The starting design was a nanobody modelled against a KTSC domain-containing protein from Agrobacterium, with all three CDR loops engaged. The binding effects described here, however plausible, were only predicted, as were the structures; nothing was measured.

Target: MIIKETDRFLKTEEEHEVYVIYWVDGVRHYYIIPKGFDGFSARRDRDNISVVDNRISKGFRLIRSSSGNDMLLHEALLEGDLLDRLLEPQDPEAVQEFKKKLELNDEKPALF

Starting nanobody: QVQLQESGGGLVQAGGSLRLSCAASGSSFRTNKWGWYRQAPGKQRELVAHSEGPSRTRYADSVKGRFTISRDNAKNTVYLQMNSLKPEDTAVYYCNAEVIGRSLDLTDYWGQGTQVTVSS

Here is the predicted structure of the unmutated complex.
Amino acid sequence: MIIKETDRFLKTEEEHEVYVIYWVDGVRHYYIIPKGFDGFSARRDRDNISVVDNRISKGFRLIRSSSGNDMLLHEALLEGDLLDRLLEPQDPEAVQEFKKKLELNDEKPALF
Amino acid sequence: QVQLQESGGGLVQAGGSLRLSCAASGSSFRTNKWGWYRQAPGKQRELVAHSEGPSRTRYADSVKGRFTISRDNAKNTVYLQMNSLKPEDTAVYYCNAEVIGRSLDLTDYWGQGTQVTVSS
């Protein structure tokens, strides 16, 4: 999934690949890694956000969070503590580890 | 829950400098974005600066080149360095933090505000 973010103050548009979709009280949240960021950043679904590619890549799983909310995320984030480390945006090794796992998952057969 | 406390406001002559600080306190939180906003009497609150990290800072056109947002993650503190101040910079300055909660929701927290007055 790819979202487009419009910034009215900078008059810019930026596209982000989405790695987590999370629903809280019916409000969609997108977790992304902005250029130069050392972890996840979040975006609420609101007027400055649009979905420009609504396809969900292979390896995404729908789970229920510990808070009882629905979450759609890449399965690589379910390994060890990687999700928690990405939510702490001062761990650039977590970003590199996640990107490496994404590359390896792209090479795996979908059904076997 | 997060609490934000601004400091560093005051009276300064035009062309002068101030540094605002915003200290965050609270249990277990992850900051998505830091922001500085300002509001002059009778006007709407406006964005001054945002930060998502060292390479992702954004500024209002009216302050570009004069103001710098920075952060000290060890102190959970964000700063606004304000140089070449003008009378039109006179406002109450508010710190904002977008925080990722334990349930992965976004919550906005606001400070109480600090007054900046720039005399001509």

Residues were numbered sequentially along each chain, not by an antibody scheme. CDR1 lay against target S41, A42, L87 and E88. CDR2 met target P34 and F37 and formed salt bridges with D7, E14 and R43, while CDR3 ran along the target strands carrying Y22, H29, Y31 and R44. Each step mutated the best design so far, called the parent.

Step 1 changed S to G at position 103, and predicted affinity was essentially unchanged. Both residues hydrogen-bonded to target Y22 through the CDR3 backbone, which needs no side chain. The parent was retained.

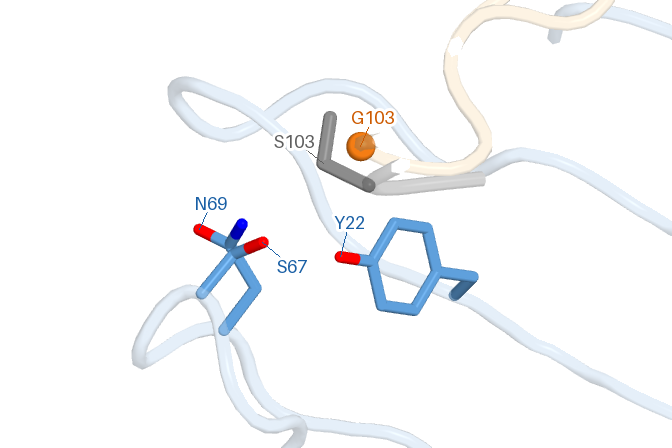
S to G at position 103 near target Y22, S67 and N69, with the old side chain gray, the new one orange and target residues blue. Only one of the repeated predictions is pictured each time, with dashes for its possible hydrogen bonds; the text goes by what most predictions agree on, which may be fewer bonds.

Step 2 combined E to Y at position 98 with D to L at position 108, and predicted affinity fell sharply. These CDR3 carboxylates had paired with target R46 and R44, respectively, and the variant could not be placed reliably. Removing both charges beside two arginines was a likely cause, though neither mutation was isolated. Both were dropped.

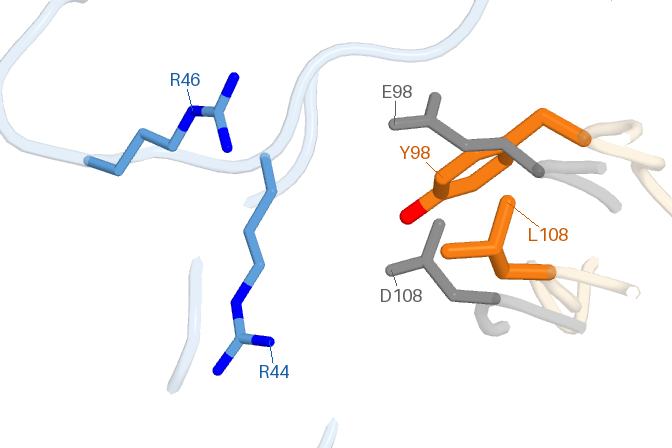
E to Y at position 98 and D to L at position 108, with target R44 and R46.

Step 3, F to Y at position 29 with N to P at position 32, was predicted to boost binding. In CDR1, Y29 rested against target L87 and E88, whereas phenylalanine had made no lasting contact. P32 exchanged hydrogen bonds to target S41 and A42 for packing against F37 and S41. Nearby, binder R30 gained contacts with target F37 and G39 and a salt bridge to D38. The double mutant became the parent.

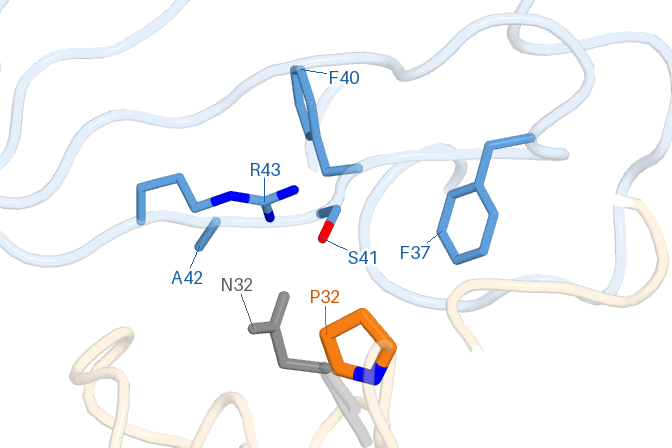
N to P at position 32, with target F37, S41 and A42.

Step 4 reverted P to N at position 32, and the variant was predicted to bind far worse. Asparagine recovered its hydrogen bonds, but binder R30 lost target D38 and G39. Proline therefore mattered alongside Y29, perhaps because its ring both covered target F37 and restrained the loop. It was kept.

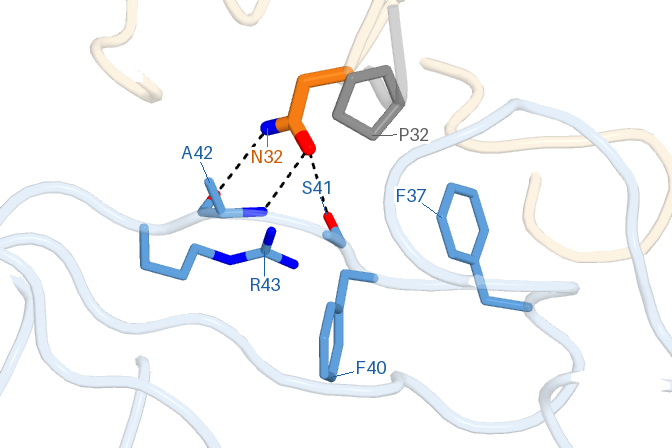
P to N at position 32, with target F37, S41 and A42.

In step 5, L to S at position 106 had a strongly negative predicted effect. The leucine had lain across target A42, R43 and R44, its backbone bonded to H29. Small, polar serine probably could not cover that surface, and no dependable binding mode emerged. Leucine stayed.

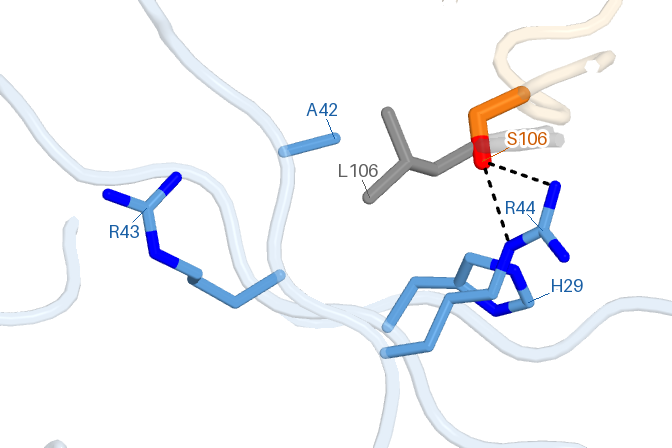
L to S at position 106, with target H29, A42, R43 and R44.

Step 6, E to S at position 52, was predicted to diminish binding greatly. This CDR2 glutamate had hydrogen-bonded to target S41 and paired with R43. Serine lacks both its reach and its charge, which may explain why the variant's placement was uncertain. The mutation was discarded.

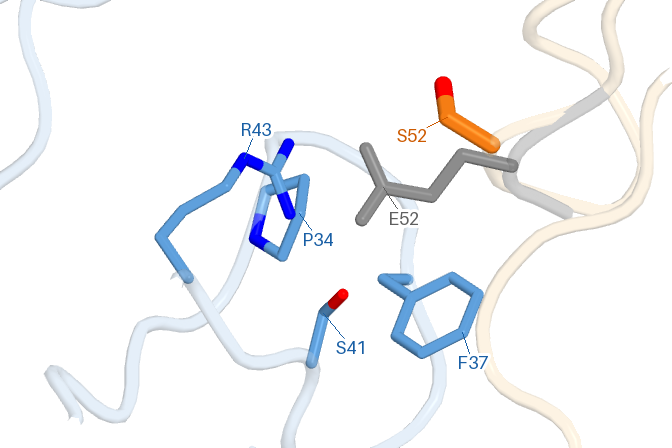
E to S at position 52, overlaid on the parent's pose, with target S41 and R43.

With Y to N at position 29 in step 7, predicted affinity fell. The ring's packing against target L87 and E88 gave way to glancing contact with E88 and Q90, and binder R30 lost target F37, D38 and G39. Tyrosine, which appeared to support its neighbor, was retained.

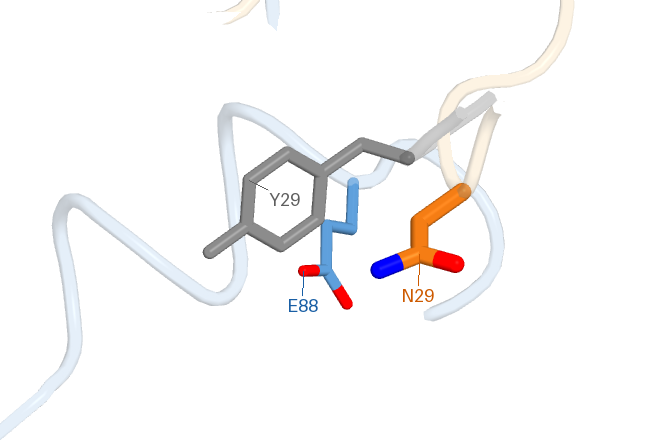
Y to N at position 29 beside target E88, with the parent overlaid on the new pose.

Step 8 paired R to L at position 30 with S to Y at position 103, and the variant was predicted to bind much worse. R30 had touched target F37, G39, L87 and P89, paired with D38 and bonded to the L86 backbone; binder S103 had bonded to target Y22. The variant had no reliable pose. Leucine could not supply arginine's polar contacts, but the bulky tyrosine may also have contributed. Neither was kept.

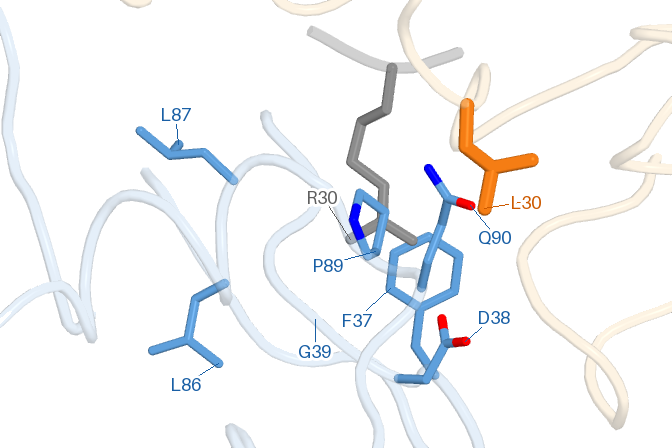
R to L at position 30, with target F37, D38, L86, L87 and P89.

Step 9 changed D to N at position 108, with a neutral predicted effect. The aspartate's salt bridge, to target R46 in this parent, disappeared, and asparagine found no stable partner. That charge seemed dispensable, suggesting that step 2 had suffered from the mutation at 98, the leucine at 108 or the combined loss of charge. The parent stood.

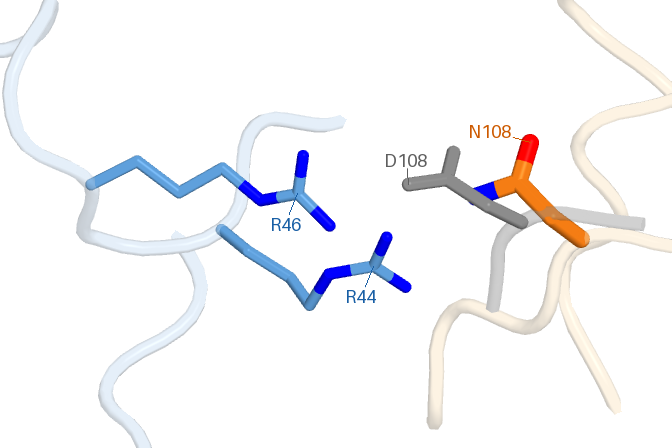
D to N at position 108, with target R44 and R46.

Step 10 introduced Y to F at position 29 and L to W at position 104, which together were predicted to diminish binding. Tryptophan kept leucine's contacts with target Y22, Y31 and L87 and added M71 and L83. Binder F29, however, only grazed target E88, and binder R30 again lost target F37, D38 and G39. The extra CDR3 packing apparently did not offset the CDR1 losses, and both mutations were dropped.

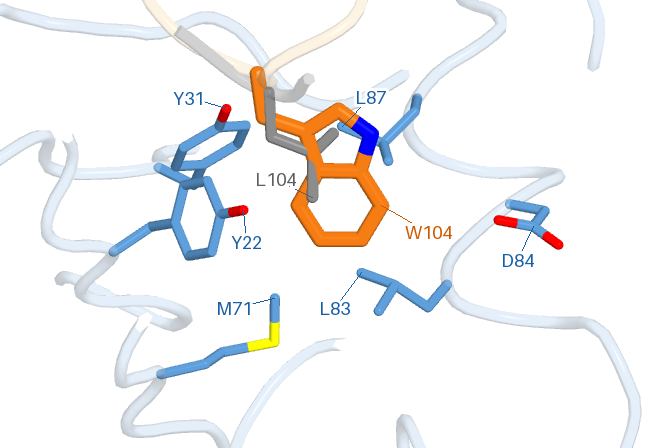
L to W at position 104, with target Y22, Y31, M71, L83 and L87.

In step 11, R to L at position 102 lowered predicted affinity. A salt bridge to target E88 was lost, and leucine made no consistent contact. Binder Y29 also came away from target L87 and E88, so the arginine may have helped seat CDR1. It was retained.

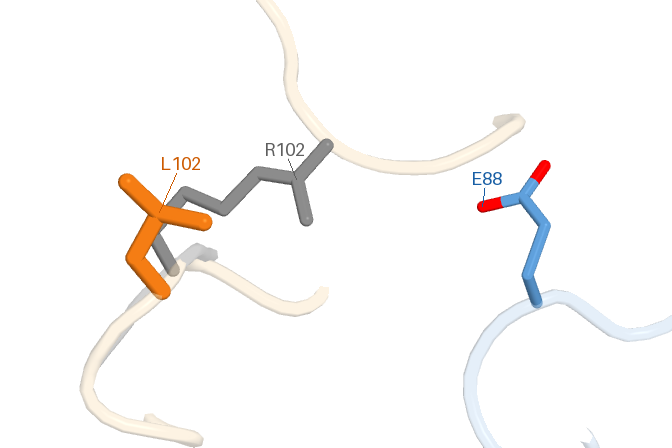
R to L at position 102, with target E88.

Step 12 combined R to V at position 30 with P to W at position 32, and the predicted effect was negative. Valine merely brushed target Q90, while tryptophan kept target F37 and traded S41 for P89 and Q90. Losing the arginine's network or the proline's rigidity could each have been responsible. The parent was unchanged.

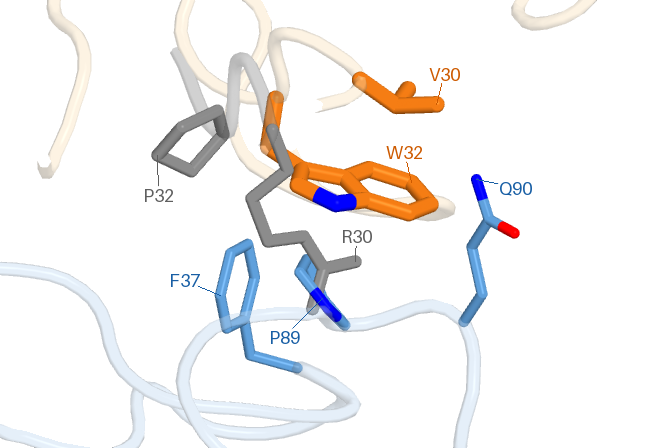
R to V at position 30 and P to W at position 32 near target F37, P89 and Q90, with the parent overlaid on the new pose.

After R to N at position 58 in step 13, predicted affinity rose. This CDR2 position kept its packing against target L10 but gave up a salt bridge to D7, so the contacts did not explain the gain. The variant became the parent.

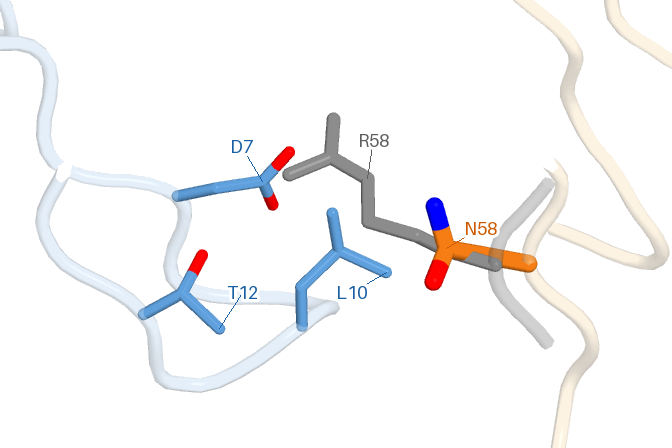
R to N at position 58, with target D7, L10 and T12.

Step 14 changed R to Q at position 30, and predicted affinity fell steeply. Glutamine bonded to the backbone of target F40 and L87 and still touched P89, but lost the D38 salt bridge, the L86 hydrogen bond and the packing against F37 and L87. The site seemed to need arginine's length and charge, and R30 stayed.

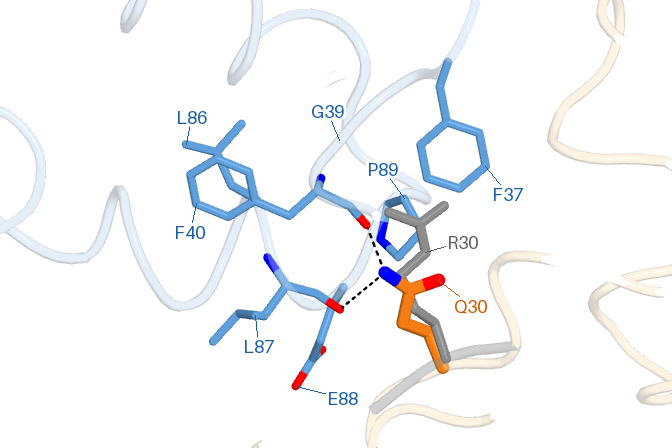
R to Q at position 30, with target F37, F40, L86, L87 and P89.

Step 15, D to N at position 105, was predicted to leave binding about the same. Both similarly shaped residues leaned against target V24, a contact that apparently did not depend on charge. The mutation was not carried forward.

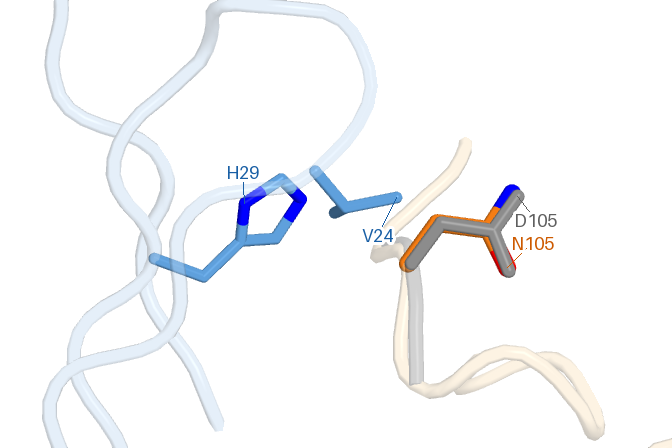
D to N at position 105, with target V24 and H29.

Step 16 joined R to N at position 102 with L to Y at position 106, and the predicted effect was strongly negative. The original residues had supplied the salt bridge to target E88 and the packing across A42 to R44, and the variant could not be positioned with confidence. Both positions had already been sensitive alone, so either mutation could have contributed. Both were rejected.

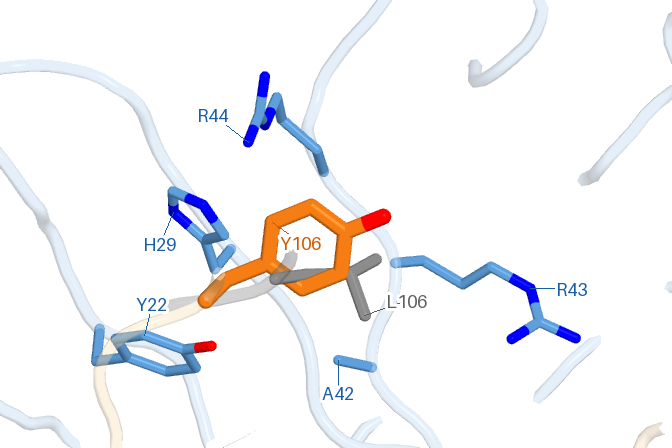
L to Y at position 106, with target Y22, H29, A42, R43 and R44.

In step 17, Y to F at position 29 alone was predicted to diminish binding greatly. In this parent, tyrosine hydrogen-bonded to target D84 as well as lying against L87 and E88, and phenylalanine held none of these contacts. Binder R102 also lost its bridge to target E88. The hydroxyl probably anchored the ring, and Y29 remained.

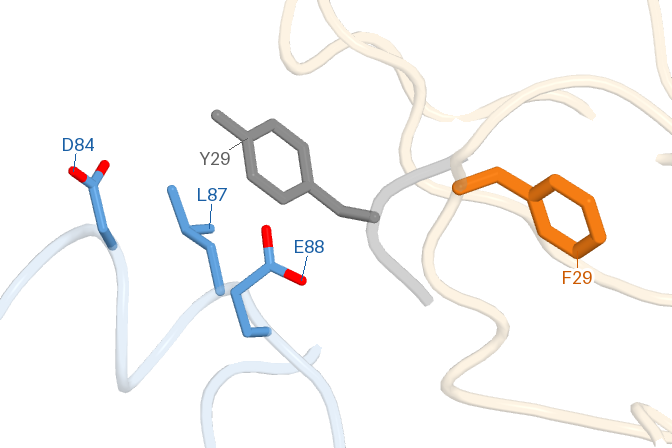
Y to F at position 29, with target D84, L87 and E88.

Step 18 changed S to E at position 55, and the variant was predicted to bind better. Serine had only skimmed target K35 and G36, whereas glutamate settled against G36. Attraction to the nearby lysine may have helped, although no salt bridge appeared. The mutation was kept.

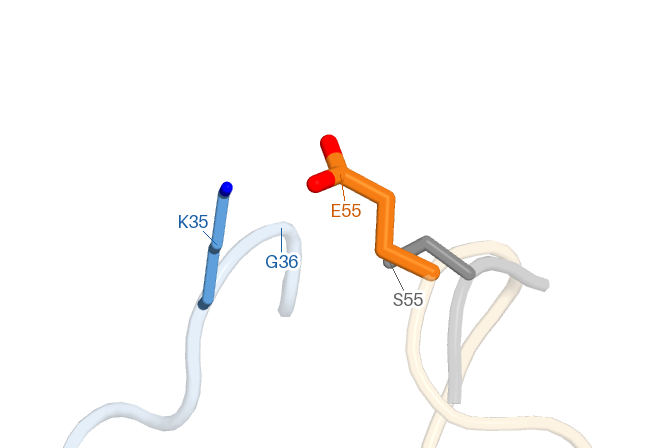
S to E at position 55, with target K35 and G36.

This variant was the best overall, carrying F to Y at position 29, N to P at position 32, S to E at position 55 and R to N at position 58. It was predicted to bind far better than the starting design, with a confidently modelled interface.

Final nanobody: QVQLQESGGGLVQAGGSLRLSCAASGSSYRTPKWGWYRQAPGKQRELVAHSEGPERTNYADSVKGRFTISRDNAKNTVYLQMNSLKPEDTAVYYCNAEVIGRSLDLTDYWGQGTQVTVSS

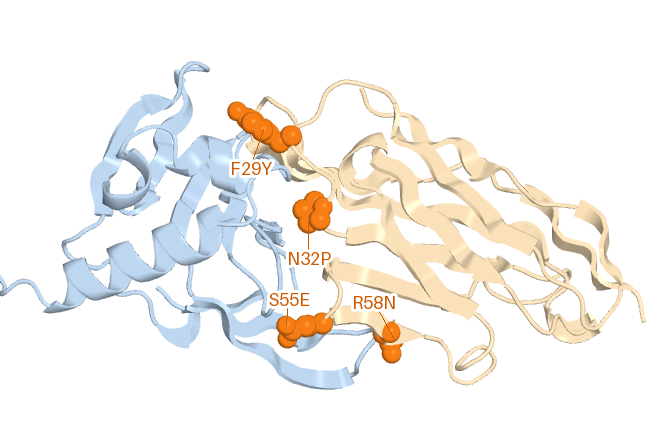
The final complex, with the target pale blue, the binder pale orange and side chains that differ from the start as orange spheres.

For this target, the predictions favored a CDR1 with tyrosine at 29 against target L87 and E88, arginine at 30 reaching D38, and proline at 32 against F37 and S41. In CDR2 they favored glutamate at 52 for target S41 and R43, glutamate at 55 beside G36, and asparagine over arginine at 58. In CDR3 they favored arginine at 102 for target E88 and leucine at 106 across A42 to R44. Glycine at binder position 103 and asparagine at 105 or 108 were tolerated without benefit. The predictions argued against removing the ring or hydroxyl at 29, restoring asparagine at 32, neutralizing 30, 52 or 102, placing a small polar residue at 106, or replacing both acids at 98 and 108 with hydrophobic side chains.